# Editing a nanobody against a Taylorella DUF192 protein

The target is a DUF192 domain-containing protein from Taylorella equigenitalis, possibly a single domain of the full protein. Its binding site combines a stretch of strand and loop, carrying both hydrophobic and charged side chains, with the loop at the C-terminal end of the sequence.

Target sequence: MTHKLIKKFSLFLLFVGLISPVYADPAQKTLIINDSKLSVEIADTPSSQQLGLMHRETLDPNHGMLFVFEEPQKLCFWMKNTLIPLSIAYIDQNFKIIDILDMQPLDETPICAKQDAQYALEVNQGWFKLNNIKIGDLIGISK

Starting nanobody (VHH, 113 residues): DVQLQASGGGSVQAGGSLRLSCVASQNLSSDMILGWYRQVPGSQRERVALIHNDITLYAGSVEGRFTISRDNAKNSIYLQMNNLKPEDSAVYYCRAKDNKIYWGQGTQVTVSS

Predicted complex (target, then binder):
Amino acid sequence: MTHKLIKKFSLFLLFVGLISPVYADPAQKTLIINDSKLSVEIADTPSSQQLGLMHRETLDPNHGMLFVFEEPQKLCFWMKNTLIPLSIAYIDQNFKIIDILDMQPLDETPICAKQDAQYALEVNQGWFKLNNIKIGDLIGISK
Amino acid sequence: DVQLQASGGGSVQAGGSLRLSCVASQNLSSDMILGWYRQVPGSQRERVALIHNDITLYAGSVEGRFTISRDNAKNSIYLQMNNLKPEDSAVYYCRAKDNKIYWGQGTQVTVSS
Repeated sequence: MTHKLIKKFSLFLLFVGLISPVYADPAQKTLIINDSKLSVEIADTPSSQQLGLMHRETLDPNHGMLFVFEEPQKLCFWMKNTLIPLSIAYIDQNFKIIDILDMQPLDETPICAKQDAQYALEVNQGWFKLNNIKIGDLIGISK
Repeated sequence: DVQLQASGGGSVQAGGSLRLSCVASQNLSSDMILGWYRQVPGSQRERVALIHNDITLYAGSVEGRFTISRDNAKNSIYLQMNNLKPEDSAVYYCRAKDNKIYWGQGTQVTVSS
């Protein structure tokens, strides 16, 4: 019936951070997409997914964040508190890219997958184009 | 520069198997993406299989029939091809990629009905 809860509750690349740097570094994994490599932080908890890449001033080339959800669902992301121009790929349960969109810094307009997705991948804007990555490409992930 | 030497092609009946080998002139860095591509006359080369550490990717047309592997001690990449079909007939090329792309010479695979 209604999916407004998912949209409204900080899907969302948001943190109004009081988080101390006492936490260990996020887990890093390697992705292969087509014949390109990408190093990603994994966001697989509600808190890491809510924080996302907020407040980051830069993101290294060939680095990104992979958002991992337990089940395929309608995913929506926004750029609240997000300073870096990003692109997002929505990825289905079979590790296939089903949508690629650009997102502008600080834009709070939700950008939603057109189909159910289980993963979302955020990278520096332009990275998918530079690496000739398209809808339909498959993603491999380490371990 | 890395040099790649592919071998193991030949002629087989449909349903048969072949194993392609590709030997590198020097150690293949764990950083590289290694793979097999194939080409029929008049077409572009197409990806068949890729490997990077424990990650493998396959073309849909070969999934479940072909297996890519590597042997670091022998600086080698392999493609085990099972249940071969006439559509698999092509020249097969191994490839290694880091900042540069290194191609092996082709090895012909011919599958007769």

All structures and outcomes here are computed rather than measured, so the predicted effects on binding may be mistaken. Residues are numbered sequentially along each chain, without an antibody numbering scheme. Each variant is built from and compared with the working design, the best so far, which is initially the starting nanobody.

## Variant 1: L50→F

The modelled interface deteriorates with L50→F in the binder's CDR2. Leucine rests against target D35, whereas the phenylalanine variant has no reliable pose from which to read contacts. A rigid aromatic ring may be too bulky for this spot.

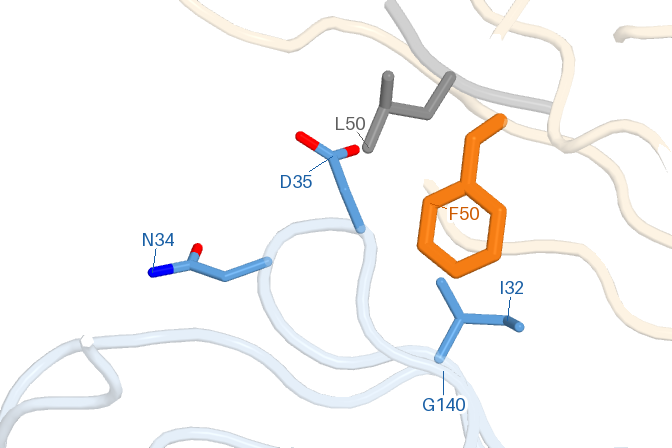
L50→F near target I32, N34, D35 and G140, with the old side chain gray, the new one orange and target residues blue. Throughout, dashed lines are the polar contacts of just the one model drawn; a bond that most other predictions lack is treated as absent in the text.

## Variant 2: L57→I

L57→I, also in CDR2, leaves predicted binding about the same. Leucine lies against target I32, I139 and G140. Isoleucine keeps I32 and G140 but loses I139, and elsewhere binder R95 stops packing against target D35. This largely nonpolar patch seems to accept either isomer. With no gain, leucine stays.

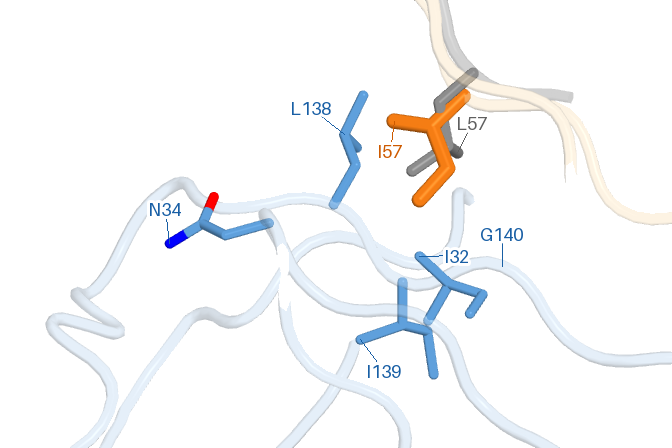
L57→I with target I32, N34 and L138 to G140.

## Variant 3: D54→I

The CDR2 edit D54→I is predicted to diminish binding. Aspartate touches target K143 and hydrogen-bonds to its backbone. An isoleucine side chain cannot form that bond, which may be why the variant cannot be placed with confidence.

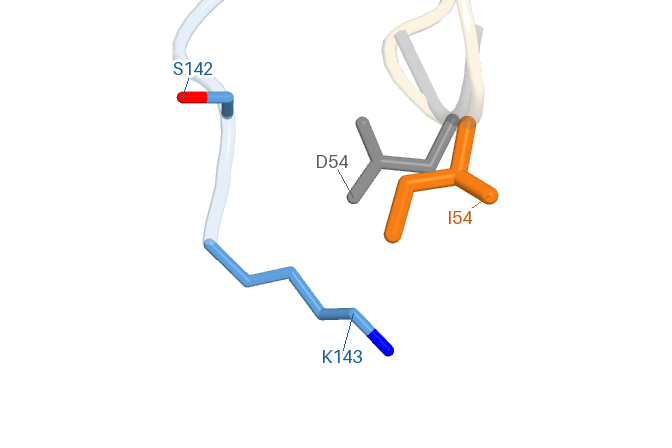
D54→I beside target S142 and K143.

## Variant 4: D31→S

With D31→S in CDR1, the modelled interface deteriorates. Aspartate holds target K37 through a salt bridge and a backbone hydrogen bond, while the serine variant finds no dependable pose. Serine is short and neutral, so losing the charge pair is a likely cause.

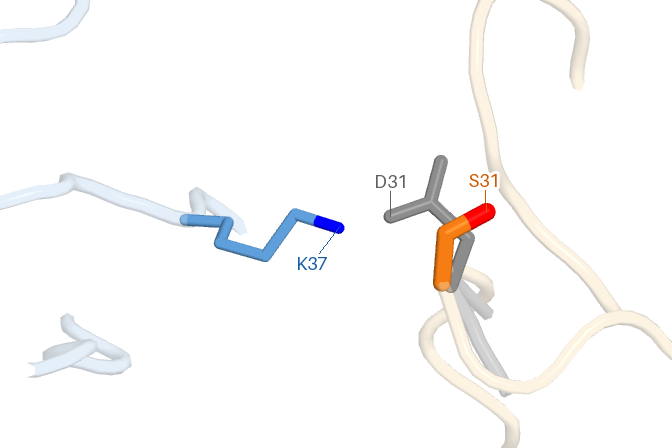
D31→S beside target K37.

## Variant 5: L57→Q

Putting glutamine into CDR2 with L57→Q is predicted to diminish binding. Leucine's contacts with target I32, I139 and G140 give way to an uncertain pose. A polar amide probably makes a poor cover for the target's isoleucines.

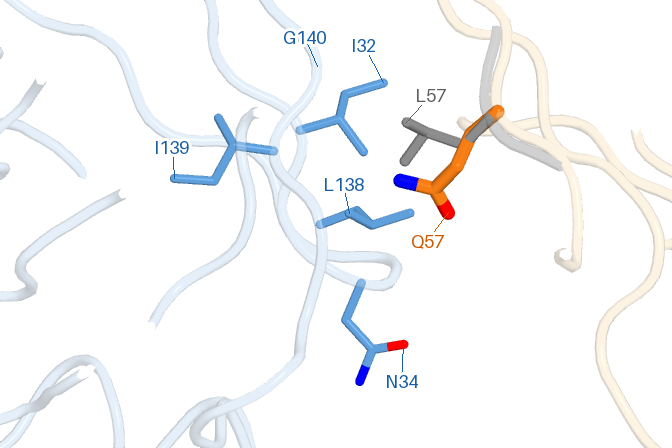
L57→Q, laid onto the earlier design's pose, with target I32, N34 and L138 to G140.

## Variant 6: D54→S

The modelled interface deteriorates when CDR2 takes D54→S. Aspartate's hydrogen bond to the backbone of target K143 has no clear replacement, since the new pose is unreliable. Serine can hydrogen-bond, so polarity alone appears insufficient; aspartate's reach or charge may matter.

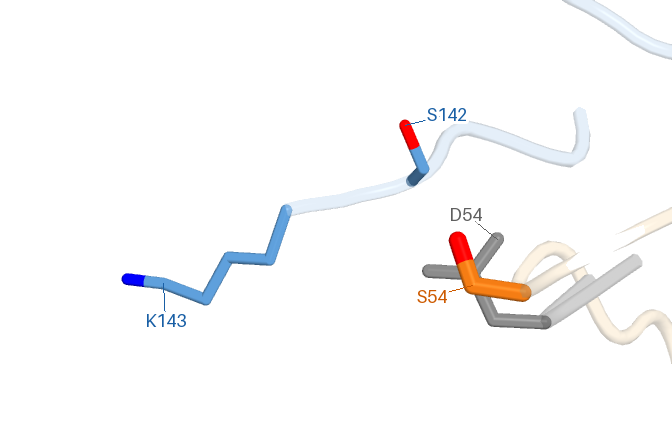
D54→S next to target S142 and K143.

## Variant 7: L57→E

L57→E in CDR2 is predicted to diminish binding. The edit brings a carboxylate to where leucine meets target I32, I139 and G140, and no convincing pose emerges. Shielding a charge from water against nonpolar groups is costly, a reading that fits the glutamine result too.

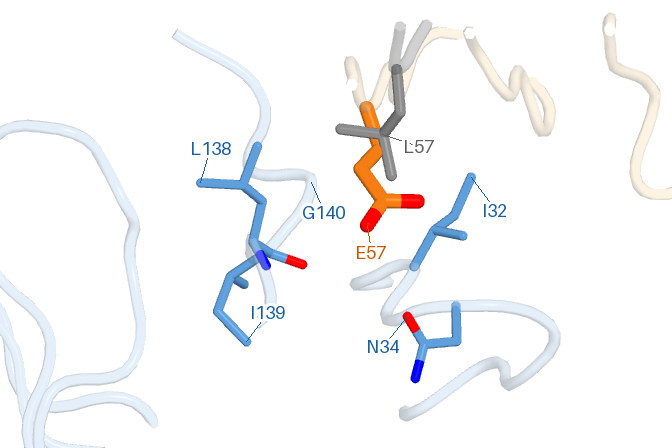
L57→E facing target I32, N34 and L138 to G140.

## Variant 8: L50→G

Removing a CDR2 side chain with L50→G makes the modelled interface deteriorate. Glycine has no side chain to replace leucine's contact with target D35, and it loosens the backbone. The pose becomes uncertain, as with phenylalanine, suggesting that this position suits an intermediate size.

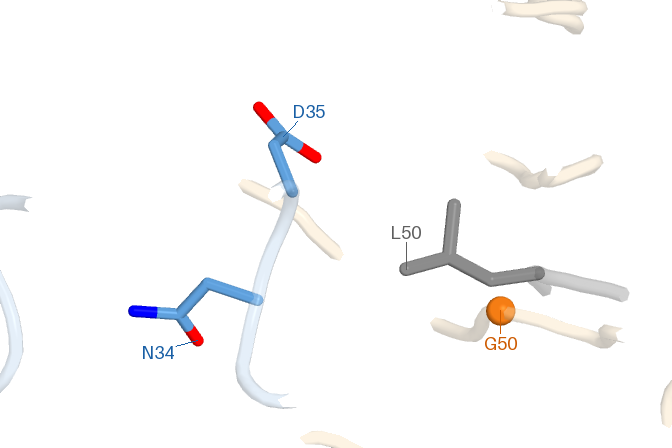
L50→G near target N34 and D35.

## Variant 9: D31→E

The modelled interface is essentially unchanged by D31→E in CDR1. Glutamate preserves both the salt bridge and the backbone hydrogen bond with target K37, although binder K97 no longer packs against target D35. The flexible lysine apparently accommodates a longer acid. The working design keeps aspartate.

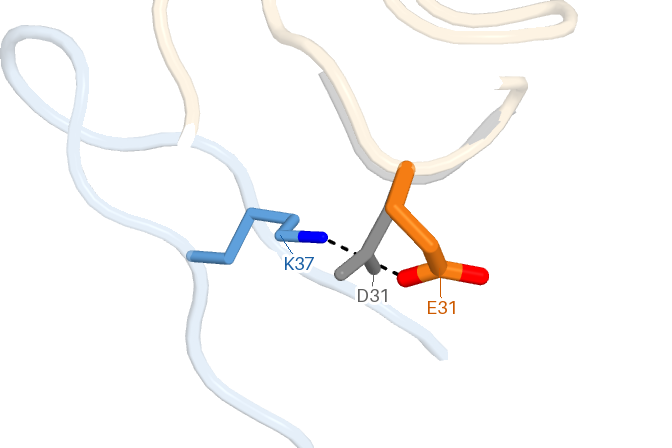
D31→E next to target K37.

## Variant 10: I33→Y

I33→Y in the binder's CDR1 is predicted to diminish binding. Isoleucine nestles against target I32, D35, S36 and K37, but the tyrosine variant lacks a trustworthy placement. Its much larger ring may not fit so close to the target strand.

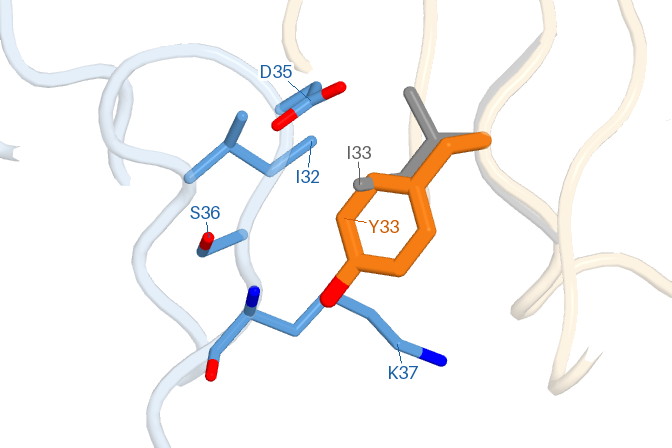
Binder I33→Y, laid onto the earlier design's pose, with target I32, D35, S36 and K37.

## Variant 11: D31→Q

After D31→Q in CDR1, the modelled interface deteriorates. Glutamine cannot make aspartate's salt bridge to target K37, and the pose is left in doubt. It is nearly the same shape as the tolerated glutamate, so negative charge looks like the deciding property. The working design is still the starting nanobody.

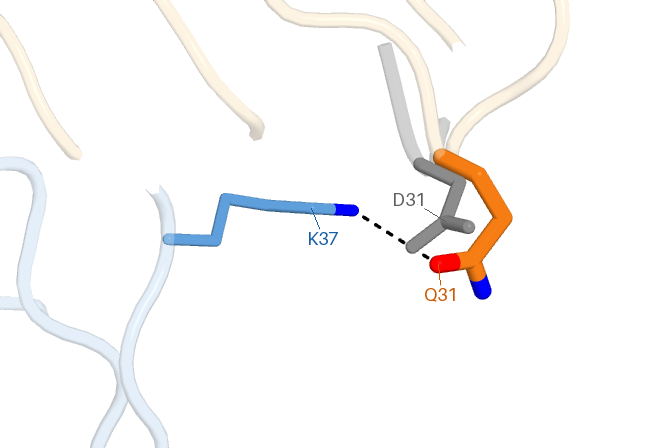
D31→Q alongside target K37.

## Variant 12: I55→A and N99→D

Together, I55→A in CDR2 and N99→D in CDR3 are predicted to boost binding. Isoleucine touches target I32, G140, I141 and S142; alanine gives up G140, keeps the rest and adds T30. Binder position 99 has no consistent target contact before or after.

Other contacts shift as well. Binder L50 gains target I32, binder I33 loses target I32 and D35, and binder D54 loses its hydrogen bond to the backbone of target K143. The smaller alanine may let CDR2 settle differently, but the added charge at 99 could also contribute, and neither edit is tested alone. Both enter the working design.

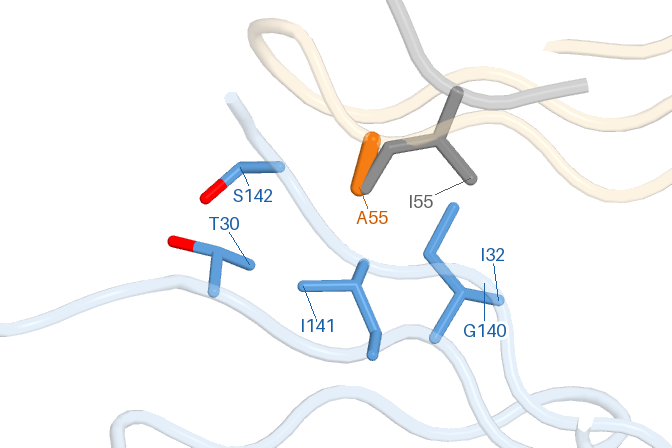
I55→A among target T30, I32 and G140 to S142.

## Variant 13: D54→S and Y58→H

The modelled interface deteriorates under the CDR2 pair D54→S and Y58→H. In the working design, binder D54 rests on target S142, whereas serine only grazes S142 and K143. Tyrosine and histidine at 58 both just brush target L138. The thinner contact at 54 agrees with variant 6, though a cost from histidine cannot be excluded. Neither edit is kept.

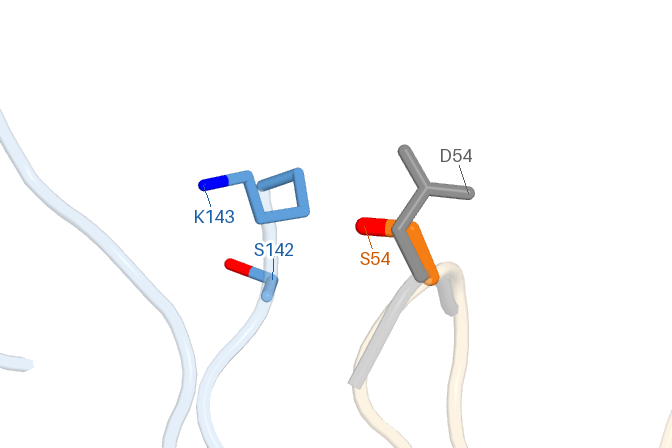
D54→S in the paired variant, with target S142 and K143.

## Variant 14: H52→V

With H52→V in CDR2, the modelled interface improves. Valine touches the same target residues as histidine does in the working design: T30, I32 and K37. The new contacts appear elsewhere. Framework R47 of the binder hydrogen-bonds to the backbone of target N34, binder N53 hydrogen-bonds to target T30, and binder K97 forms a salt bridge with target D35.

A compact, nonpolar side chain plausibly fits better against target I32 and lets the surrounding polar groups reach their partners. V52 joins the working design.

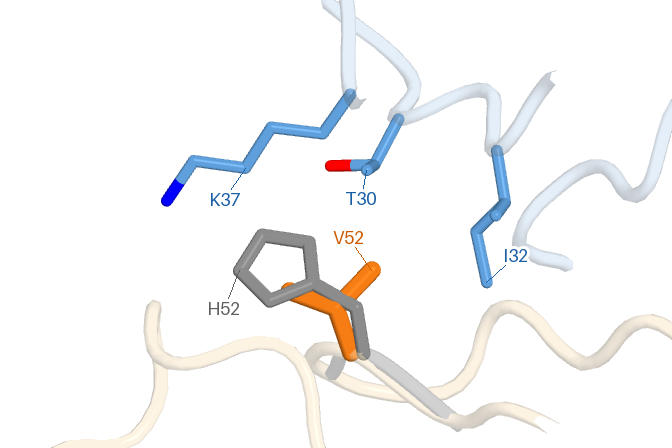
H52→V against target T30, I32 and K37.

## Variant 15: V52→Y and L57→Q

Combining V52→Y and L57→Q in CDR2 is predicted to diminish binding sharply. Beforehand, valine contacts target T30, I32 and K37, and leucine contacts target I32, L138 and I139. Afterwards there is no credible pose. Both edits alter the cover over target I32, one adding bulk and the other polarity. Glutamine was already unfavorable in variant 5, and tyrosine's share cannot be separated out. Both are discarded.

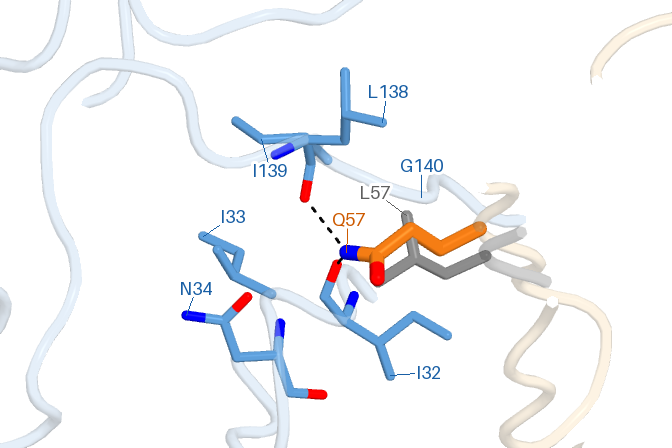
L57→Q in the paired variant, with target I32 to N34 and L138 to G140.

## Variant 16: N53→D

N53→D in CDR2 is predicted to boost binding. Asparagine hydrogen-bonds to target T30, while aspartate only skims it, so the local contacts do not explain the gain. Extra negative charge might suit a site containing target K37 and K143, but no salt bridge from D53 is seen. The edit is carried forward.

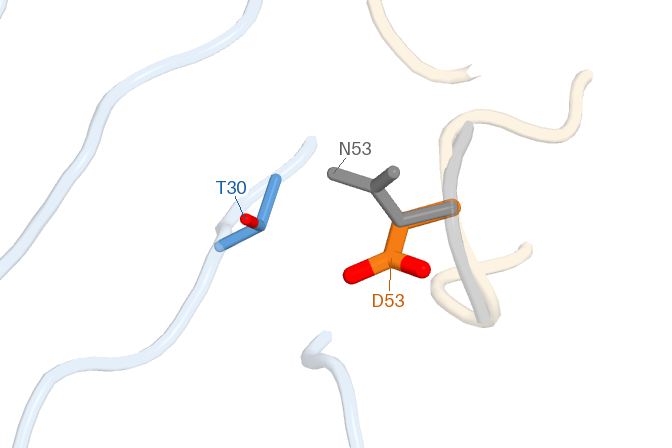
N53→D beside target T30.

## The final design

Variant 16 is the best design overall, carrying H52→V, N53→D, I55→A and N99→D. Its modelled interface improves greatly over the start, though the prediction is only moderately confident.

Final sequence: DVQLQASGGGSVQAGGSLRLSCVASQNLSSDMILGWYRQVPGSQRERVALIVDDATLYAGSVEGRFTISRDNAKNSIYLQMNNLKPEDSAVYYCRAKDDKIYWGQGTQVTVSS

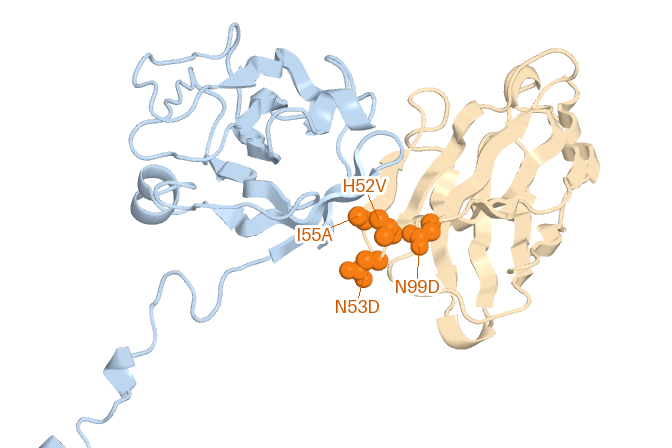
The final complex, with the target pale blue, the binder pale orange and side chains that differ from the start as orange spheres.

## What this target wants from a binder

The predictions favor small to medium aliphatic side chains around target I32, supplied by binder L50, V52, A55 and L57. Valine is preferred to histidine at 52, and either leucine or isoleucine serves at 57. Alanine at 55 also meets target I141 and S142, but its benefit is seen only together with D99. Binder I33 adds packing against target S36 and K37.

Around these nonpolar contacts, the models favor matched polar partners. Target K37 calls for an acid at binder position 31, either aspartate or glutamate. Binder D54 lies against target S142 and K143 and, in the final design, again hydrogen-bonds to the K143 backbone. Binder R95 and K97 form salt bridges with target D35, and binder R47 hydrogen-bonds to target N34, although these basic residues are never edited. Aspartate is also favored over asparagine at binder position 53, for reasons that remain unclear.

On the binder, the predictions argue against neutral replacements at 31, isoleucine or serine at 54, glutamine or glutamate at 57, glycine at 50, and aromatic bulk at 33 or 50. Tyrosine at 52 is also suspect, though it is tried only alongside another edit.